# Mutating a nanobody against a Halomonadaceae PDZ domain-containing protein

The target is a PDZ domain-containing protein from Halomonadaceae.

Target sequence, possibly one domain of the protein: MQLGVYTTPHESGVEIHAILEGSVAEQAGLEAGDIILEAAGESLARPADLTGLVRQQRPGTLLPLFIRRDGDEREVLARFPPRST

Starting nanobody, numbered sequentially along the chain: EVQLVESGGGLVQPGGSLRLSCAASGFTLSDYNVAWFRQAPGKEREFVAESNTDGDPIYGASVVGRFTMSRDDSKNTVYLQMNSLRAEDTAVYYCAAFEDDDAINDILYWGQGTLVTVSS

Computed backbone of the complex, before any changes:
């Protein structure tokens, strides 16, 4: 599964620099500048940690993301679309 | 030693054209996907275009039909040809090199940016 973000490491997790138009990330309400602190309840140290969790997602599932935006923390749900026929 | 450098920005009138360059040193750019982003004053960074290693380029809806990416591996450089420029295309343009995978795009190298101003 693909999330549709362009990321770099951040000292607190994974920083989003841009969102691919039409992506799971865009539909979830993620924005450039967001810092992803946790995914599926797991703290992220590197982009590879997030990569692993996203690759494990099956079609039609939800991945909870805990993010920081402008100093505020919130939860965002990334919904991966069902498998098409 | 390892870097990406954008160039080719400048002042241009609406309807004009510019070609941006993204030159790599210290690594082989053809091993990576390259994307262009832009950031206008007071706005968030926006996806512009992406060139994958084995597919057709992908463009943002605001630039499709007007911008074209190409690669010149002999010069370790990727280009963004911008045609029919509009005032809303005014921004600092950045290139980034990243490994494409099934999950996220992990940016390994960023450029410093090149300013494009479209003004009558």

All structures and binding effects described here are computed estimates, and none has been tested by experiment.

## Step 1: Ala103 to Val

Problem: What does mutating Ala103 to Val do in the binder's CDR3 loop?

Solution: The variant is expected to be a stronger binder and becomes the reference, the design on which further mutations are made. Like alanine, valine forms a backbone hydrogen bond with target Leu3 and rests against helix residues Thr51 and Val54, where its extra methyl groups may fit more snugly. Nearby, binder Asp101 gains hydrogen bonds to target Thr51 and Arg55, while binder Asp102 loses its salt bridge to that arginine.

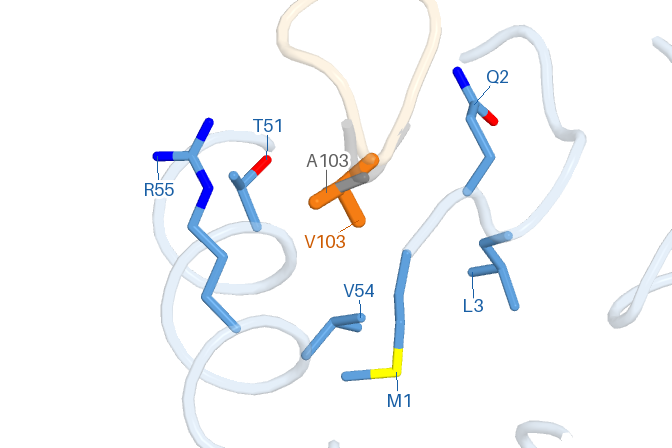
Ala103 to Val, with the old side chain in gray, the new in orange, and target residues including Leu3, Thr51 and Val54 in blue. Only one of the repeated predictions is pictured each time, with dashes for its possible hydrogen bonds; the text goes by what most predictions agree on, which may be fewer bonds.

## Step 2: Phe98 to Leu

Problem: How does the binder fare with Phe98 to Leu in CDR3?

Solution: It is inferior by the score, so Phe98 stays. Both side chains lie against target Tyr6, but an aromatic ring probably suits that tyrosine better. New salt bridges from binder Asp101 and Asp102 to target Arg55, which replace a backbone hydrogen bond, do not compensate.

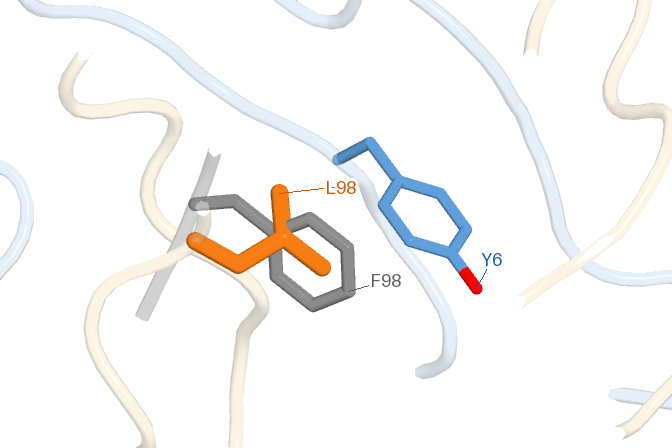
Phe98 to Leu beside target Tyr6.

## Step 3: Asn105 to Gln

Problem: Asn105 to Gln lengthens a CDR3 side chain by one carbon. What follows?

Solution: The mutation is predicted to destabilize the complex greatly and is dropped. Asn105 pairs its backbone with target Val5 and Thr7, touches Tyr6, and hydrogen-bonds through its side chain to the Val5 backbone. The variant cannot be placed reliably, perhaps because the longer side chain carries the amide past its partner.

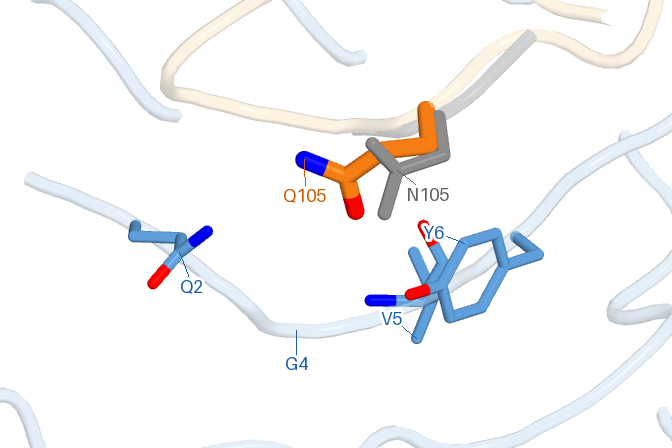
Asn105 to Gln near target Gly4, Val5 and Tyr6.

## Step 4: Asp102 to Met and Ile107 to Trp

Problem: What happens when CDR3 takes both Asp102 to Met and Ile107 to Trp?

Solution: A far weaker binder is expected, and the reference stands. Binder Asp102 only grazes target Met1 and Gln2, whereas binder Ile107 nestles among target Tyr6, Thr7, Thr8 and His17. Tryptophan may be too bulky there, but the variant's position is uncertain and the two effects cannot be separated.

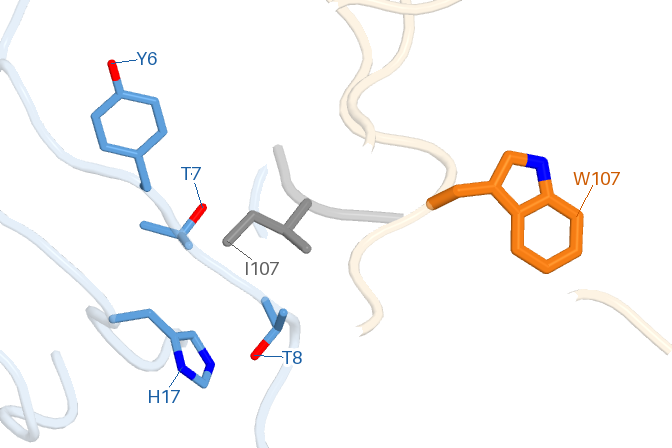
Ile107 to Trp, overlaid on the reference pose, with target Tyr6, Thr7, Thr8 and His17.

## Step 5: Ile107 to Thr

Problem: What is the effect of Ile107 to Thr alone in CDR3?

Solution: By the score it is far inferior, and it is discarded. No dependable model of the complex emerges. Threonine is branched like isoleucine but smaller and polar, so it probably covers target Tyr6, Thr8 and His17 less well and may loosen the backbone pairing with Thr7.

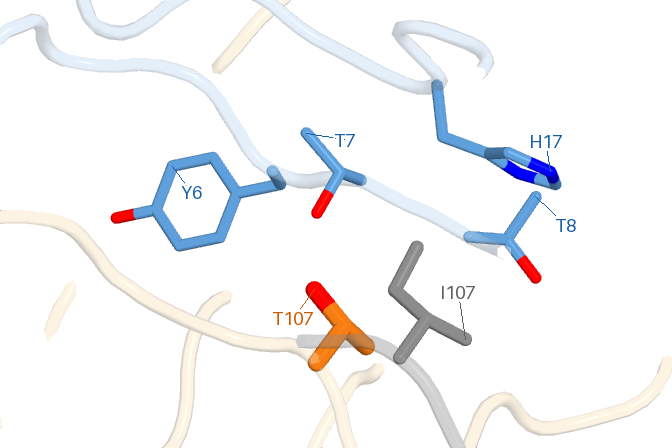
Ile107 to Thr among target Tyr6, Thr7, Thr8 and His17.

## Step 6: Ala35 to Arg

Problem: In the binder's CDR1, how does Ala35 to Arg compare?

Solution: It is predicted to destabilize the complex severely, so alanine remains. Ala35 sits just within reach of target Tyr6. A long, charged arginine plausibly finds no room there, although the variant's contacts cannot be assigned with confidence.

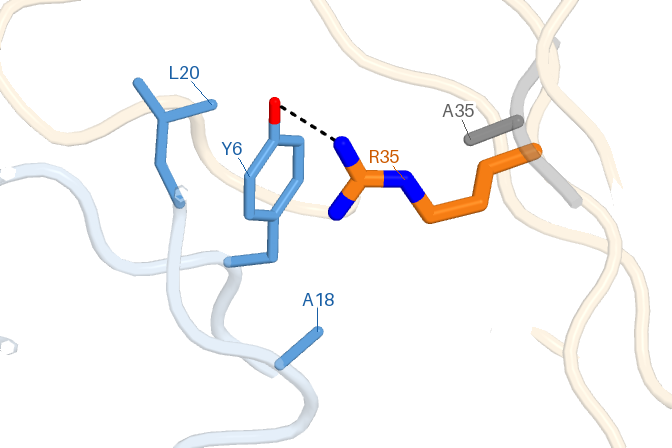
Ala35 to Arg near target Tyr6, Ala18 and Leu20.

## Step 7: Asp102 to Pro

Problem: What does Asp102 to Pro do in CDR3?

Solution: The variant is expected to be a much weaker binder and is set aside. Aspartate's light contact with target Met1 and Gln2 does not explain this, and the variant has no trustworthy bound arrangement. Proline restricts the backbone and removes its amide hydrogen, which may distort the loop.

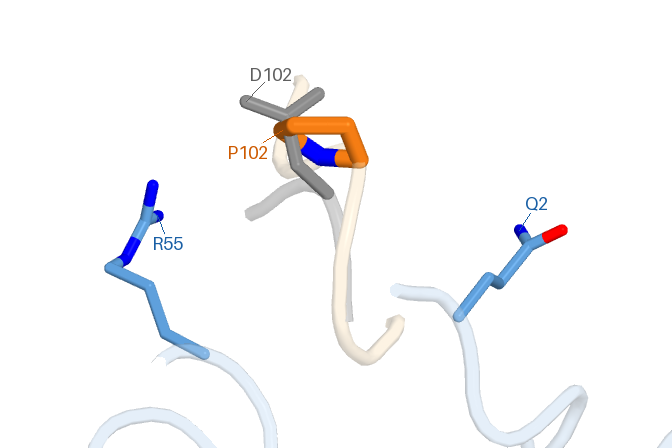
Asp102 to Pro with target Gln2 and Arg55.

## Step 8: Pro57 to Leu and Ile58 to Leu

Problem: The binder's CDR2 receives Pro57 to Leu and Ile58 to Leu. What is the result?

Solution: The pair is superior by the score and joins the reference. Position 57 has no lasting target contact before or after, while position 58 now brushes target Leu20. Binder Ile107 also stops packing against target Thr7. These small shifts do not explain the gain, and neither mutation can be credited alone.

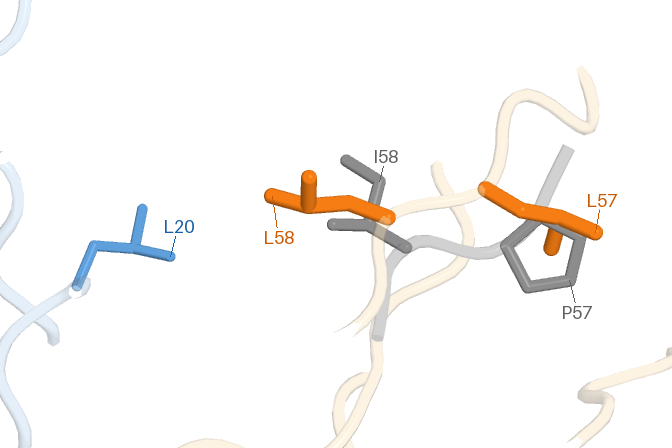
Pro57 to Leu and Ile58 to Leu with target Leu20.

## Step 9: Asp100 to Phe

Problem: How does Asp100 to Phe in CDR3 affect the design?

Solution: The score is essentially unchanged, and the reference keeps Asp100. A hydrogen bond to target Gln2 gives way to packing against the same residue, and binder Ile104 gains contact with target Leu3. The gains may roughly offset the loss.

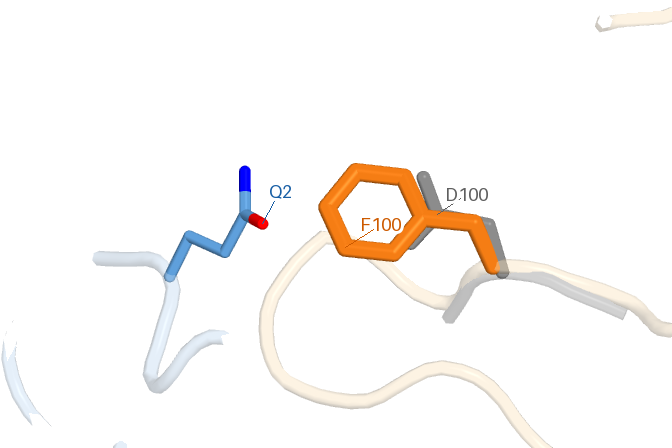
Asp100 to Phe beside target Gln2.

## Step 10: Glu50 to Arg and Ile104 to Gly

Problem: What comes of combining Glu50 to Arg in CDR2 with Ile104 to Gly in CDR3?

Solution: Together they are predicted to destabilize the complex sharply, and neither is kept. Binder Glu50 hydrogen-bonds to target Tyr6, and binder Ile104 fits against target Val5, Pro47 and Leu50. The charge reversal, the missing hydrophobic side chain, or both could explain why no reliable complex is found.

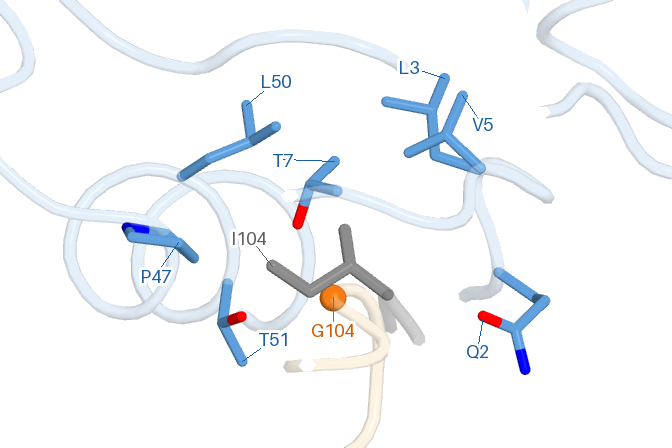
Ile104 to Gly with target residues including Val5, Pro47 and Leu50.

## Step 11: Ile107 to Thr

Problem: With Leu57 and Leu58 now in the binder, how does Ile107 to Thr fare?

Solution: Again a far weaker binder is expected, and isoleucine stays. In this reference it still touches target Tyr6, Thr8 and His17, while the variant again lacks a convincing placement. The CDR2 mutations apparently do not relieve the need for that packing.

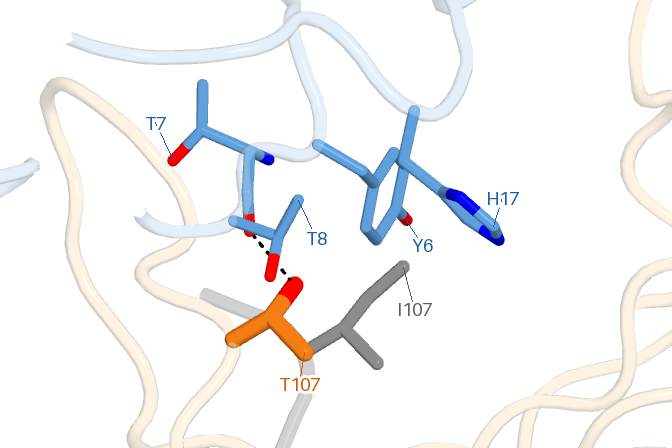
Ile107 to Thr alongside target Tyr6, Thr7, Thr8 and His17.

## Step 12: Val103 to Thr and Ile107 to Val

Problem: What do Val103 to Thr and Ile107 to Val do together in CDR3?

Solution: The variant is far inferior by the score and is not retained. Threonine would bring a hydroxyl toward target Thr51 and Val54, while valine would offer less surface to target Tyr6, Thr8 and His17. Either could be responsible, and the model is too uncertain to show the new contacts.

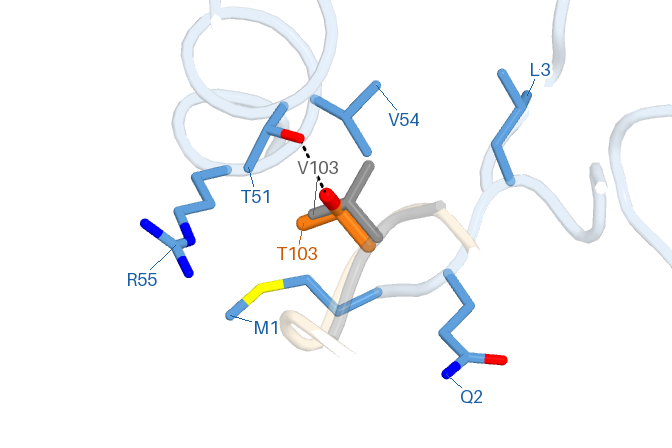
Val103 to Thr near target Leu3, Thr51 and Val54.

## Step 13: Val103 to Ala

Problem: Val103 to Ala restores the binder's starting residue. What happens?

Solution: A much weaker binder is expected, so valine stays. Alanine keeps the backbone bond to target Leu3 and still meets Thr51 and Val54, but binder Asp100 loses its hydrogen bond to target Gln2. As in step 1, valine seems to fill the site better.

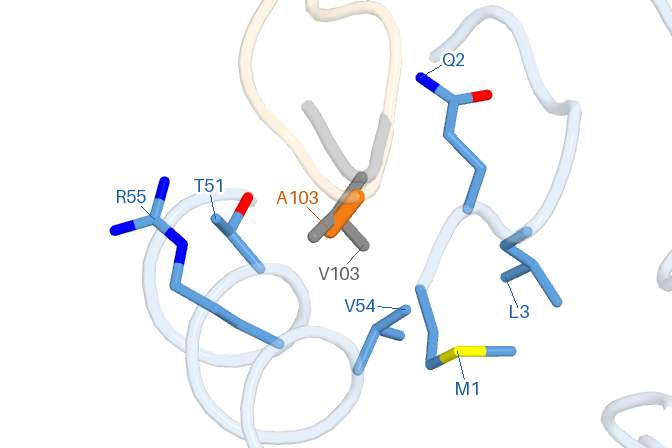
Val103 to Ala near target Leu3, Thr51 and Val54.

## Step 14: Val103 to Ala and Ile104 to Val

Problem: What if Val103 to Ala is joined by Ile104 to Val in CDR3?

Solution: This pair is predicted to destabilize the complex greatly, leaving the reference unchanged. Binder Ala103 retains valine's partners. Binder Val104 keeps target Val5 and Leu50 but trades Pro47 for Thr7 and Thr51, and hydrogen bonds to target Gln2 and Arg55 disappear as a salt bridge to Arg55 forms. Since Ala103 alone is already very costly, Val104's share is unknown.

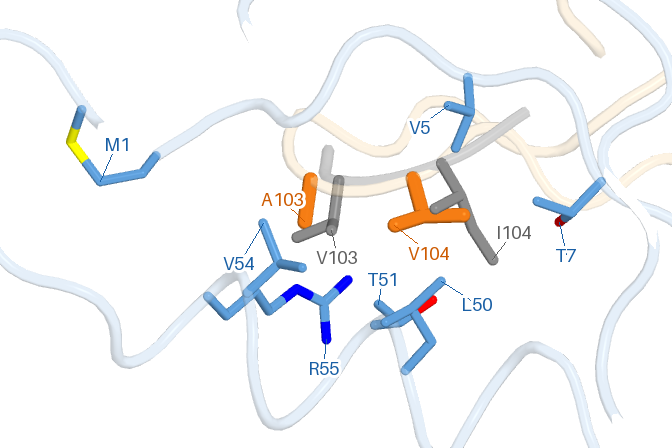
Val103 to Ala and Ile104 to Val near target Val5, Leu50, Thr51 and Val54.

## Step 15: Ile104 to Asn

Problem: How does the binder respond to Ile104 to Asn in CDR3?

Solution: It is far inferior by the score, and Ile104 is kept. Target Val5, Pro47 and Leu50 surround isoleucine with nonpolar surface. An amide buried there would probably shed water without finding good hydrogen-bond partners, which may be why no credible bound structure appears.

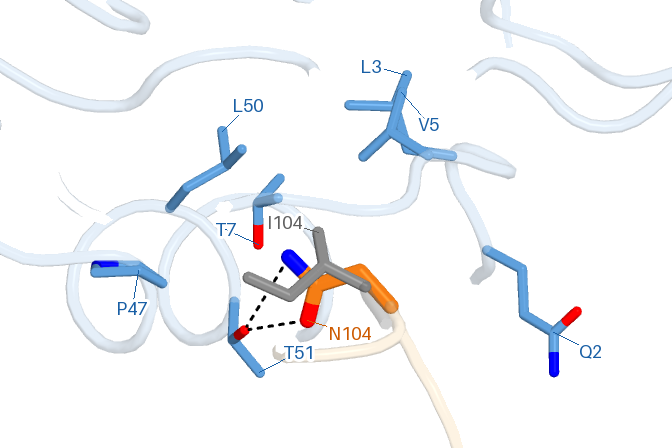
Ile104 to Asn among target Leu3, Val5, Pro47 and Leu50.

## Step 16: Asp106 to Ile

Problem: How does the binder respond to Asp106 to Ile in the same loop?

Solution: The mutation is predicted to stabilize the complex and enters the reference. Both residues lean on target Pro47, whose nonpolar ring likely suits isoleucine better than a charged carboxylate. Binder Ile104 also regains contact with target Leu3.

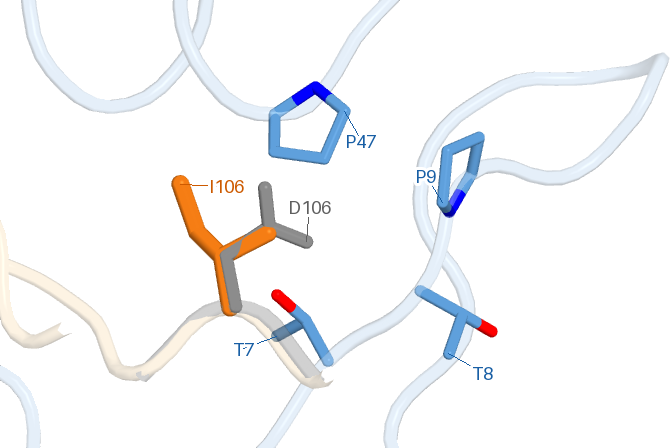
Asp106 to Ile near target Thr7, Thr8, Pro9 and Pro47.

## Step 17: Asp100 to Leu

Problem: What is the effect of Asp100 to Leu in CDR3?

Solution: The variant is expected to be a far weaker binder and is dropped. Leucine replaces the hydrogen bond to target Gln2 with packing, while target Arg55 exchanges a backbone hydrogen bond with binder Asp101 for a salt bridge with binder Asp102. Phenylalanine gives up the same Gln2 bond without penalty in step 9, so that loss alone is no explanation. Side-chain shape or the changed reference may matter.

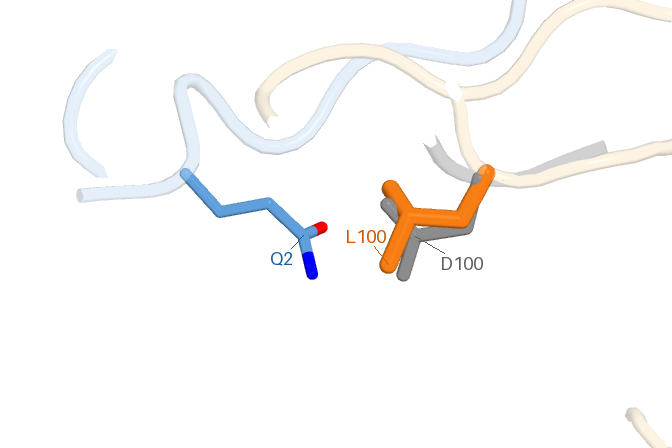
Asp100 to Leu beside target Gln2.

## The resulting design

The best design, from step 16, carries Pro57 to Leu, Ile58 to Leu, Ala103 to Val and Asp106 to Ile. It is far superior to the start by the score, and its interface is predicted with confidence.

Final sequence: EVQLVESGGGLVQPGGSLRLSCAASGFTLSDYNVAWFRQAPGKEREFVAESNTDGDLLYGASVVGRFTMSRDDSKNTVYLQMNSLRAEDTAVYYCAAFEDDDVINIILYWGQGTLVTVSS

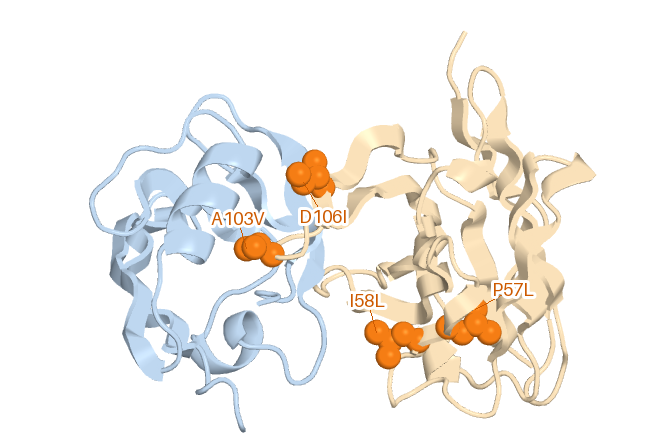
The final complex, with the target in pale blue, the binder in pale orange and the mutated side chains as orange spheres.

## What this target wants from a binder

The predictions favor a CDR3 whose residues 103 to 107 run along the target, pairing backbones with its Leu3, Val5 and Thr7. Asparagine is favored at binder position 105, flanked by branched hydrophobic side chains: Val103 against the target helix, Ile104 against target Leu3, Val5, Pro47 and Leu50, Ile106 on target Pro47, and Ile107 over target Tyr6, Thr8 and His17.

Around target Tyr6, the models prefer phenylalanine to leucine at binder position 98 and alanine to arginine at 35. Binder Phe37, Phe47 and Glu50 also contact that tyrosine, though their individual contributions are untested.

The predictions argue against polar replacements at binder positions 104 and 107, shrinking Val103, lengthening Asn105, proline at 102 and leucine at 100.